Q: The target is the DUF3574 domain-containing protein from bacteria, and the binder is a nanobody. Residues are numbered straight along each chain as shown, not by an antibody scheme.
Target sequence: MATRPNAIKATLFFPLFDNDGNPFDQETWRWWQREMKRLDVDFSELGLAGGAWRGQKDRCRWIMTVIREEKLTEIREFLREARTRFGQTVMYLDYHPVFLDLVK
Starting binder sequence: QVQLQESGGGLVQPGGSLRLSCAASGDISSIDAMGWYRQSPGKQRELVATIYGEDLALHVYSVKGRFTISRENAKNAWYLQMNSLKPEDTGVYYCHANLYTGGDSWGQGTQVTVSS

Backbone model:
């Protein structure tokens, strides 16, 4: 049994619409798709999330992954670029350490 | 505009398999993502899996390893292969297209019943 955490569980949100309520163009989503594949981690989608983030109601793609800690740097770099591509002030990332056990 | 038609539902025993199909017509190039959703009696429609573009497939945890979303590039068709079916997978399954234009489209639904 691990005596300390050996993985990170991370949650990401990606907006479907910009701050003016317009959809993002195809080039933005093609970039997103390519980056999601490049990161080469096992992402799960939890559905679409709604809420009043920053005082606006948004629909977001709700993404989760369980990764090794060193991948977190790549995730942050991806989100830093995503911030620019999605025209956002910030991009959402929360994470916490976990004990990952792949039971056979 | 995009029109969607599901097929492949039915009655199957626990542990069995089904393959759902979604045929799309209309402005296919406007499709950003295709998804499968399901609705069990008395519950809200919930996401099962999404495929973005040609091959970026994401699944919800409850179906990982059992269900696989895929795309037939030549046919404007999307599939949900469902293996190791359980009674809790029972419901109406809907194909959904999210469009770059900001709109979406739903199929009519196909019933999947997993019962011994």
């Amino acid at each position: 049994m691990a005596t300390r955490p050996n993985a990170i569980k991370a949650t990401l949100f990606f907006p479907l619409f910009d701050n003016d309520g317009n959809p993002f163009d195809q080039e933005t989503w093609r970039w997103w798709q390519r980056e999601m594949k490049r990161l080469d981690v096992d992402f799960s989608e939890l559905g679409l999330a709604g809420g009043a983030w920053r005082g606006q109601k948004d629909r977001c793609r709700w993404i989760m992954t369980v990764i090794r800690e060193e991948k977190l740097t790549e995730i942050r770099e991806f989100l830093r670029e995503a911030r620019t591509r999605f025209g956002q002030t910030v991009m959402y990332l929360d994470y916490h350490p976990v004990f990952l056990d792949l039971v056979k | 505009q995009v029109q969607l038609q599901e097929s492949g539902g039915g009655l199957v025993q626990p542990g069995g398999s089904l393959r759902l199909s979604c045929a799309a017509s209309g402005d296919i190039s406007s499709i950003d993502a295709m998804g499968w959703y399901r609705q069990s009696p008395g519950k809200q429609r919930e996401l099962v899996a999404t495929i973005y573009g040609e091959d970026l497939a994401l699944h919800v945890y409850s179906v990982k390893g059992r269900f696989t979303i895929s795309r037939e590039n030549a046919k404007n068709a999307w599939y949900l292969q469902m293996n190791s079916l359980k009674p809790e997978d029972t419901g109406v399954y809907y194909c959904h297209a999210n469009l770059y234009t900001g709109g979406d489209s739903w199929g009519q639904g196909t019933q999947v019943t997993v019962s011994s």

A: Everything here is computed rather than measured: a structure prediction model supplies the structures, and each effect comes from comparing its scores for the interfaces.

Q: Start with Y52E, in the binder's CDR2. Does it raise predicted binding?

A: It doesn't; the model predicts much weaker binding, so the starting design stays the best so far. Y52 packs on the target's W32, Q33 and R61 and hydrogen-bonds to the target's E45 and R61. E52 has no placement the model is sure of, so its contacts can't be read. A likely reason is that glutamate gives up the aromatic ring and brings a negative charge close to the target's own E45.

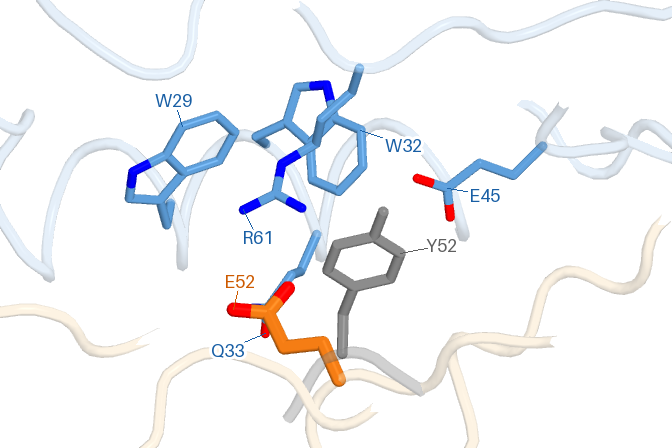
Close-up of Y52E laid onto the earlier design's pose, with the old side chain gray, the new one orange, and the target's W29, W32, Q33, E45 and R61 blue. Only one of the repeated predictions is pictured each time, with dashes for its possible hydrogen bonds; the text goes by what most predictions agree on, which may be fewer bonds.

Q: Next, a double mutant: D55G in CDR2 with N98W in CDR3. Does the pair strengthen how the binder is predicted to hold the target?

A: Yes, predicted binding is stronger, and both changes are carried forward. D55 had a salt bridge with the target's K37; G55 makes only slight contact with Q33 and K37. At the other site, N98 made little contact with R61, while W98 packs on the target's L16 and L48. The binder's E54 also gains a salt bridge with the target's R30. The large, greasy W98 probably suits those two leucines, but the changes came together, so neither can be given the credit.

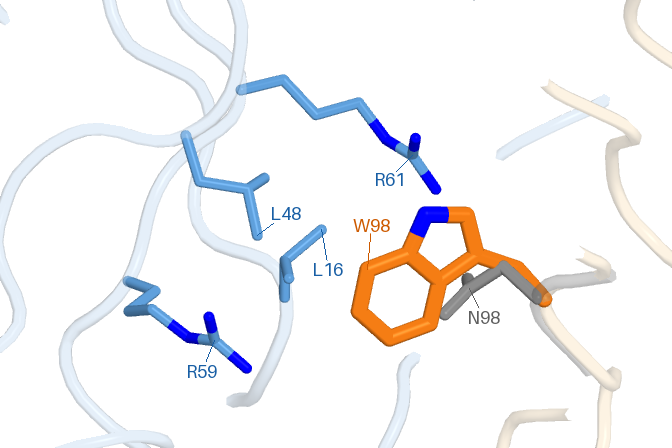
Close-up of N98W, with the target's L16, L48, R59 and R61.

Q: Y100L, in CDR3, is made on that new best design. Is it predicted to be a gain-of-affinity substitution?

A: No, predicted affinity is about the same, and Y100 stays. Both Y100 and L100 pack on the target's Q26. The binder's D32 loses its salt bridge with the target's R61 in this mutant, yet the prediction hardly moves. The tyrosine's ring and hydroxyl seem to add little here that leucine cannot replace.

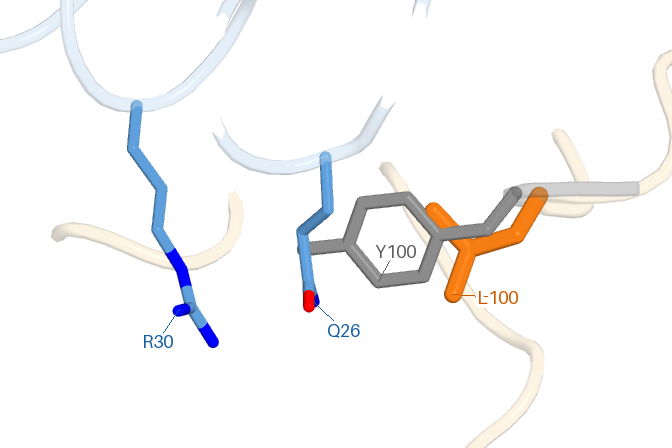
Close-up of Y100L, with the target's Q26 and R30.

Q: L56T, in CDR2: does it raise predicted binding?

A: No, it lowers it by a large margin in the model, and L56 is kept. L56 packs on the target's W32, Q33, M36 and K37, all on one helix. T56 loses any well-defined position. Threonine is smaller and more polar, so it probably fills this largely greasy site poorly.

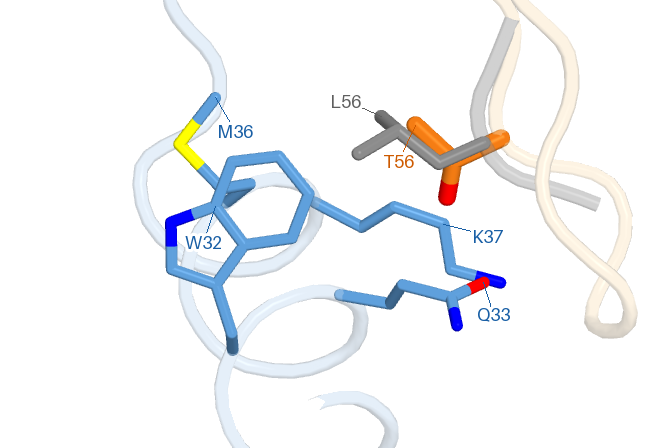
Close-up of L56T laid onto the earlier design's pose, with the target's W32, Q33, M36 and K37.

Q: Another double mutant: L58I in CDR2 and W98Q in CDR3. Is the binder's hold predicted to strengthen?

A: No, predicted binding gets much weaker, and neither change is kept. I58 still packs on the target's F43 and E45, as L58 did, and adds S44. Q98 keeps only faint contact with L16, L48 and R61, where W98 packed firmly on the two leucines. The contacts point towards the lost tryptophan as the likelier cause, but no mutant tests either change alone.

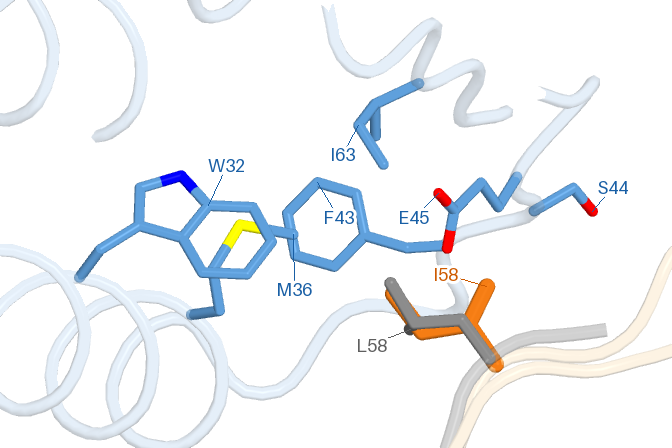
Close-up of L58I, with the target's W32, M36, F43, S44, E45 and I63.

Q: Y100W puts a larger aromatic residue in CDR3. Is affinity predicted to improve?

A: No, predicted affinity is essentially unchanged, and Y100 remains. W100 keeps the packing on the target's Q26 and adds W29. That extra aromatic contact earns nothing visible in the prediction, and the contacts don't say why.

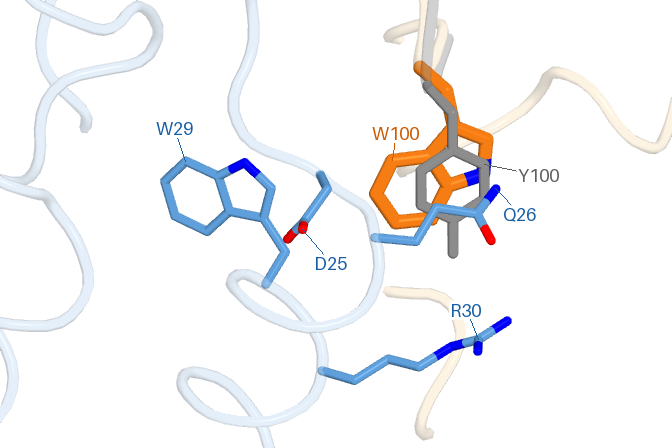
Close-up of Y100W, with the target's D25, Q26, W29 and R30.

Q: What about T50H, in CDR2? Does it raise predicted binding?

A: It doesn't; the model has it lowering binding, so T50 stays. T50 hydrogen-bonds to the target's E45. H50 keeps that bond and packs on E45 as well, so the contacts alone give no reason for the loss.

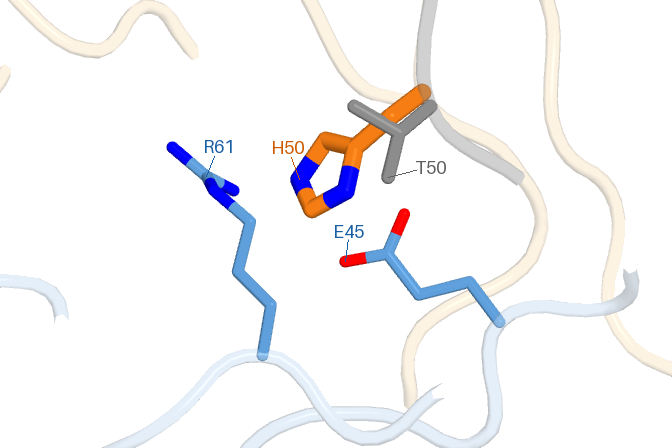
Close-up of T50H, with the target's E45 and R61.

Q: Y100R places a positive charge in CDR3. Does it strengthen the predicted hold on the target?

A: No, predicted binding becomes much weaker, and the best design so far is unchanged. Y100 packs on the target's Q26, but R100 cannot be placed with confidence. Leucine and tryptophan are both tolerated here, so the charge, rather than the loss of tyrosine itself, is the likelier problem.

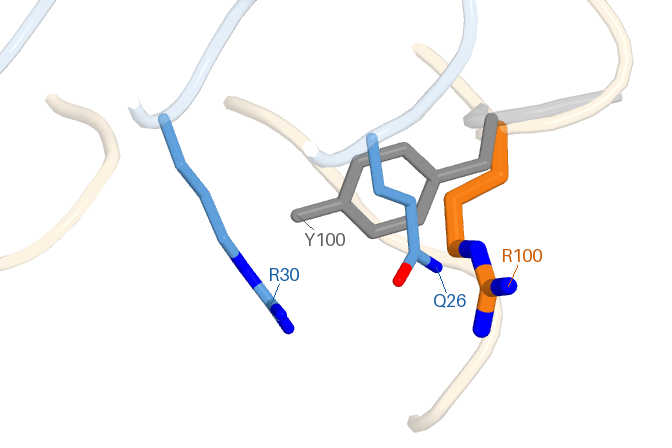
Close-up of Y100R laid onto the earlier design's pose, with the target's Q26 and R30.

Q: L56E in CDR2 and Y100D in CDR3 come together. Is this pair predicted to gain affinity?

A: No, it sharply reduces predicted affinity, and both changes are dropped. The model finds no dependable position for either new side chain, so the packing of L56 on W32, Q33, M36 and K37, and of Y100 on Q26, can no longer be counted on. Two acidic groups replacing two side chains that pack on the target is a plausible cause, though the pair can't show how much each contributes.

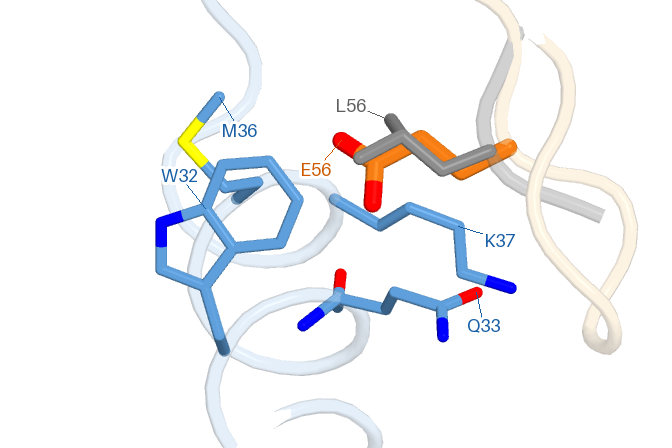
Close-up of L56E laid onto the earlier design's pose, with the target's W32, Q33, M36 and K37.

Q: Y52F removes only the hydroxyl from the CDR2 tyrosine. Does it raise predicted binding?

A: No, it lowers it a great deal in the model, and Y52 stays. Y52 packs on the target's W32, Q33 and R61 and hydrogen-bonds to E45 and R61. Phenylalanine keeps the ring but can't make those side-chain hydrogen bonds, which is probably what hurts. F52 has no settled position here, so its own contacts are unknown.

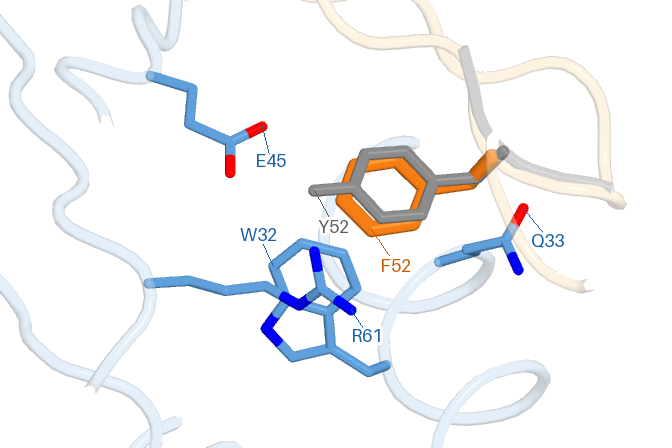
Close-up of Y52F laid onto the earlier design's pose, with the target's W32, Q33, E45 and R61.

Q: D32L, in CDR1, swaps a charged residue for a greasy one. Is the binder's hold predicted to strengthen?

A: Yes, predicted binding is stronger, and L32 joins the best design so far. D32 had a salt bridge with the target's R61; L32 packs on the target's W29 instead. The binder's Y100 now packs on W29 too, while Y52 loses its hydrogen bond to R61. Greasy contact with the tryptophan probably outweighs the lost polar links.

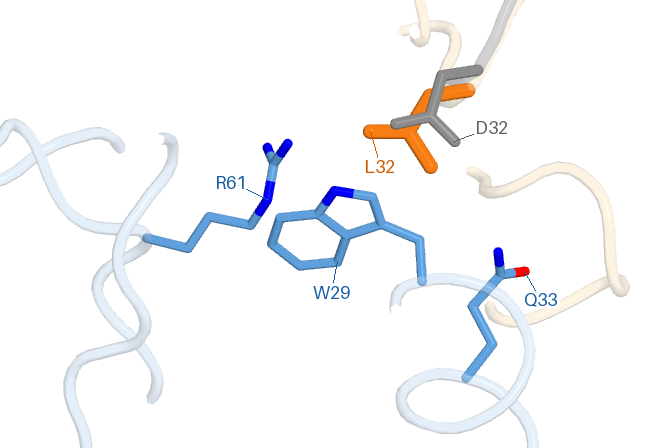
Close-up of D32L, with the target's W29, Q33 and R61.

Q: S29F, also in CDR1, is tried on the design with L32. Is it predicted to improve affinity?

A: No, it reduces predicted affinity, and S29 is kept. Serine and phenylalanine alike make only marginal contact with the target's Q26, so the bulky ring finds no real partner. The binder's Y52 even regains its hydrogen bond to R61. The contacts don't explain the loss.

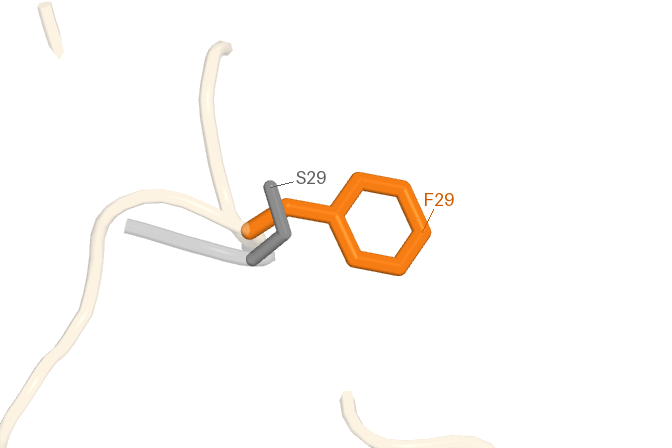
Close-up of S29F, where no target residue is close enough to be drawn.

Q: M34V in CDR1 and T50N in CDR2 are made together. Do they raise predicted binding?

A: They do, and both are carried forward. Neither M34 nor V34 has a lasting contact with the target. T50 hydrogen-bonds to the target's E45, and N50 keeps that bond while also packing on E45. H50 showed the same two contacts and was predicted to bind worse, so they can't be the whole story. Nor can the gain be divided between the two changes.

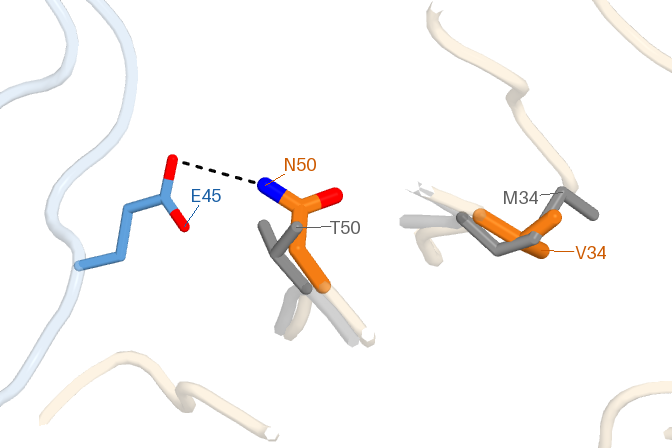
Close-up of T50N and M34V, with the target's E45.

Q: G55D restores the starting aspartate in CDR2, now in a changed binder. Does it strengthen the predicted hold?

A: Yes, predicted binding improves, and D55 is kept. G55 touched the target's Q33 and K37 only lightly, whereas D55 packs on K37, where opposite charges probably help. There are costs: the backbone of the binder's G53 loses a hydrogen bond to Q33, and E54 loses its packing and salt bridge with R30. Y52, meanwhile, now packs on E45.

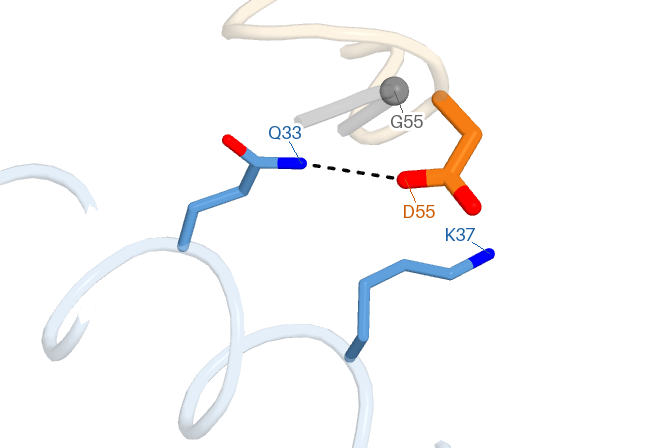
Close-up of G55D, with the target's Q33 and K37.

Q: Y52F again, this time on the design with D55. Is it predicted to gain affinity now?

A: No, predicted affinity still falls, though less drastically than before, and Y52 stays. This time F52 has a clear position, packing on the target's W32, Q33 and R61. It lacks the hydrogen bonds to E45 and R61 and the packing on E45, and the binder's L47 loses its packing on the target's G47. The missing hydroxyl is again the likely cause.

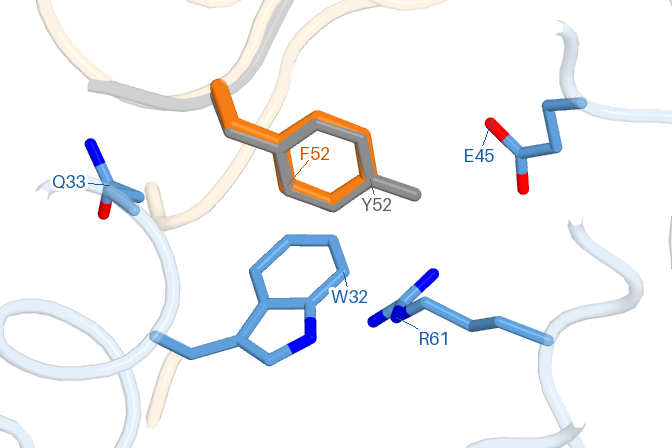
Close-up of Y52F in the later design, with the target's W32, Q33, E45 and R61.

Q: Last, S29I in CDR1 is paired with Y52F. Does this double mutant raise predicted binding?

A: It doesn't; predicted binding drops heavily, and the best design so far stands. Neither I29 nor F52 takes up a position the model trusts. Losing the hydroxyl at 52 probably contributes, since Y52F alone is also predicted to be harmful, but the share due to I29 is unknown.

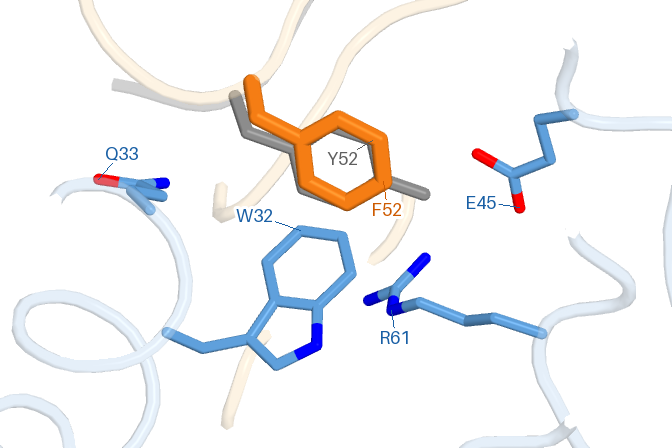
Close-up of Y52F from the double mutant with S29I, with the target's W32, Q33, E45 and R61.

Q: Which design is best overall, and how does it differ from the start?

A: It is the G55D mutant, predicted to bind far better than the starting design. It carries D32L, M34V, T50N and N98W, with D55 back as it began.
Final binder sequence: QVQLQESGGGLVQPGGSLRLSCAASGDISSILAVGWYRQSPGKQRELVANIYGEDLALHVYSVKGRFTISRENAKNAWYLQMNSLKPEDTGVYYCHAWLYTGGDSWGQGTQVTVSS

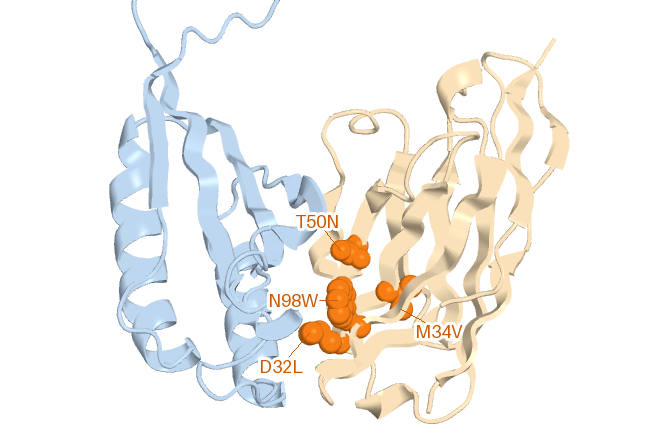
The whole final complex, with the target pale blue, the binder pale orange, and the side chains that differ from the start as orange spheres.

Q: So what does this target want from a binder?

A: The predictions favor a tyrosine at binder position 52, with both its ring and its hydroxyl: the ring packs on the target's W32 and R61, the hydroxyl allows hydrogen bonds to E45 and R61, and neither phenylalanine nor glutamate makes up for it. They favor a greasy side chain at 56, where leucine packs along the helix bearing W32, Q33, M36 and K37; threonine is predicted to do badly, and glutamate did so in a pair. At 32, leucine against W29 is favored over aspartate.

Position 100 accepts tyrosine, leucine or tryptophan about equally, but arginine is best avoided, and aspartate looks doubtful from its one paired test. At 55, aspartate near K37 is favored over glycine in the later design. Tryptophan at 98, against L16 and L48, looks valuable, though it was only ever changed alongside another residue. Asparagine at 50 faces E45 and came with a gain shared with M34V, while histidine there is disfavored. At 29, the small serine is the safer choice: phenylalanine is predicted to weaken binding, and isoleucine was tried only beside a harmful change.

The binder's K64, with a salt bridge to D42 and hydrogen bonds to F43's backbone and to S44, also belongs to the final interface, but no mutant tests it.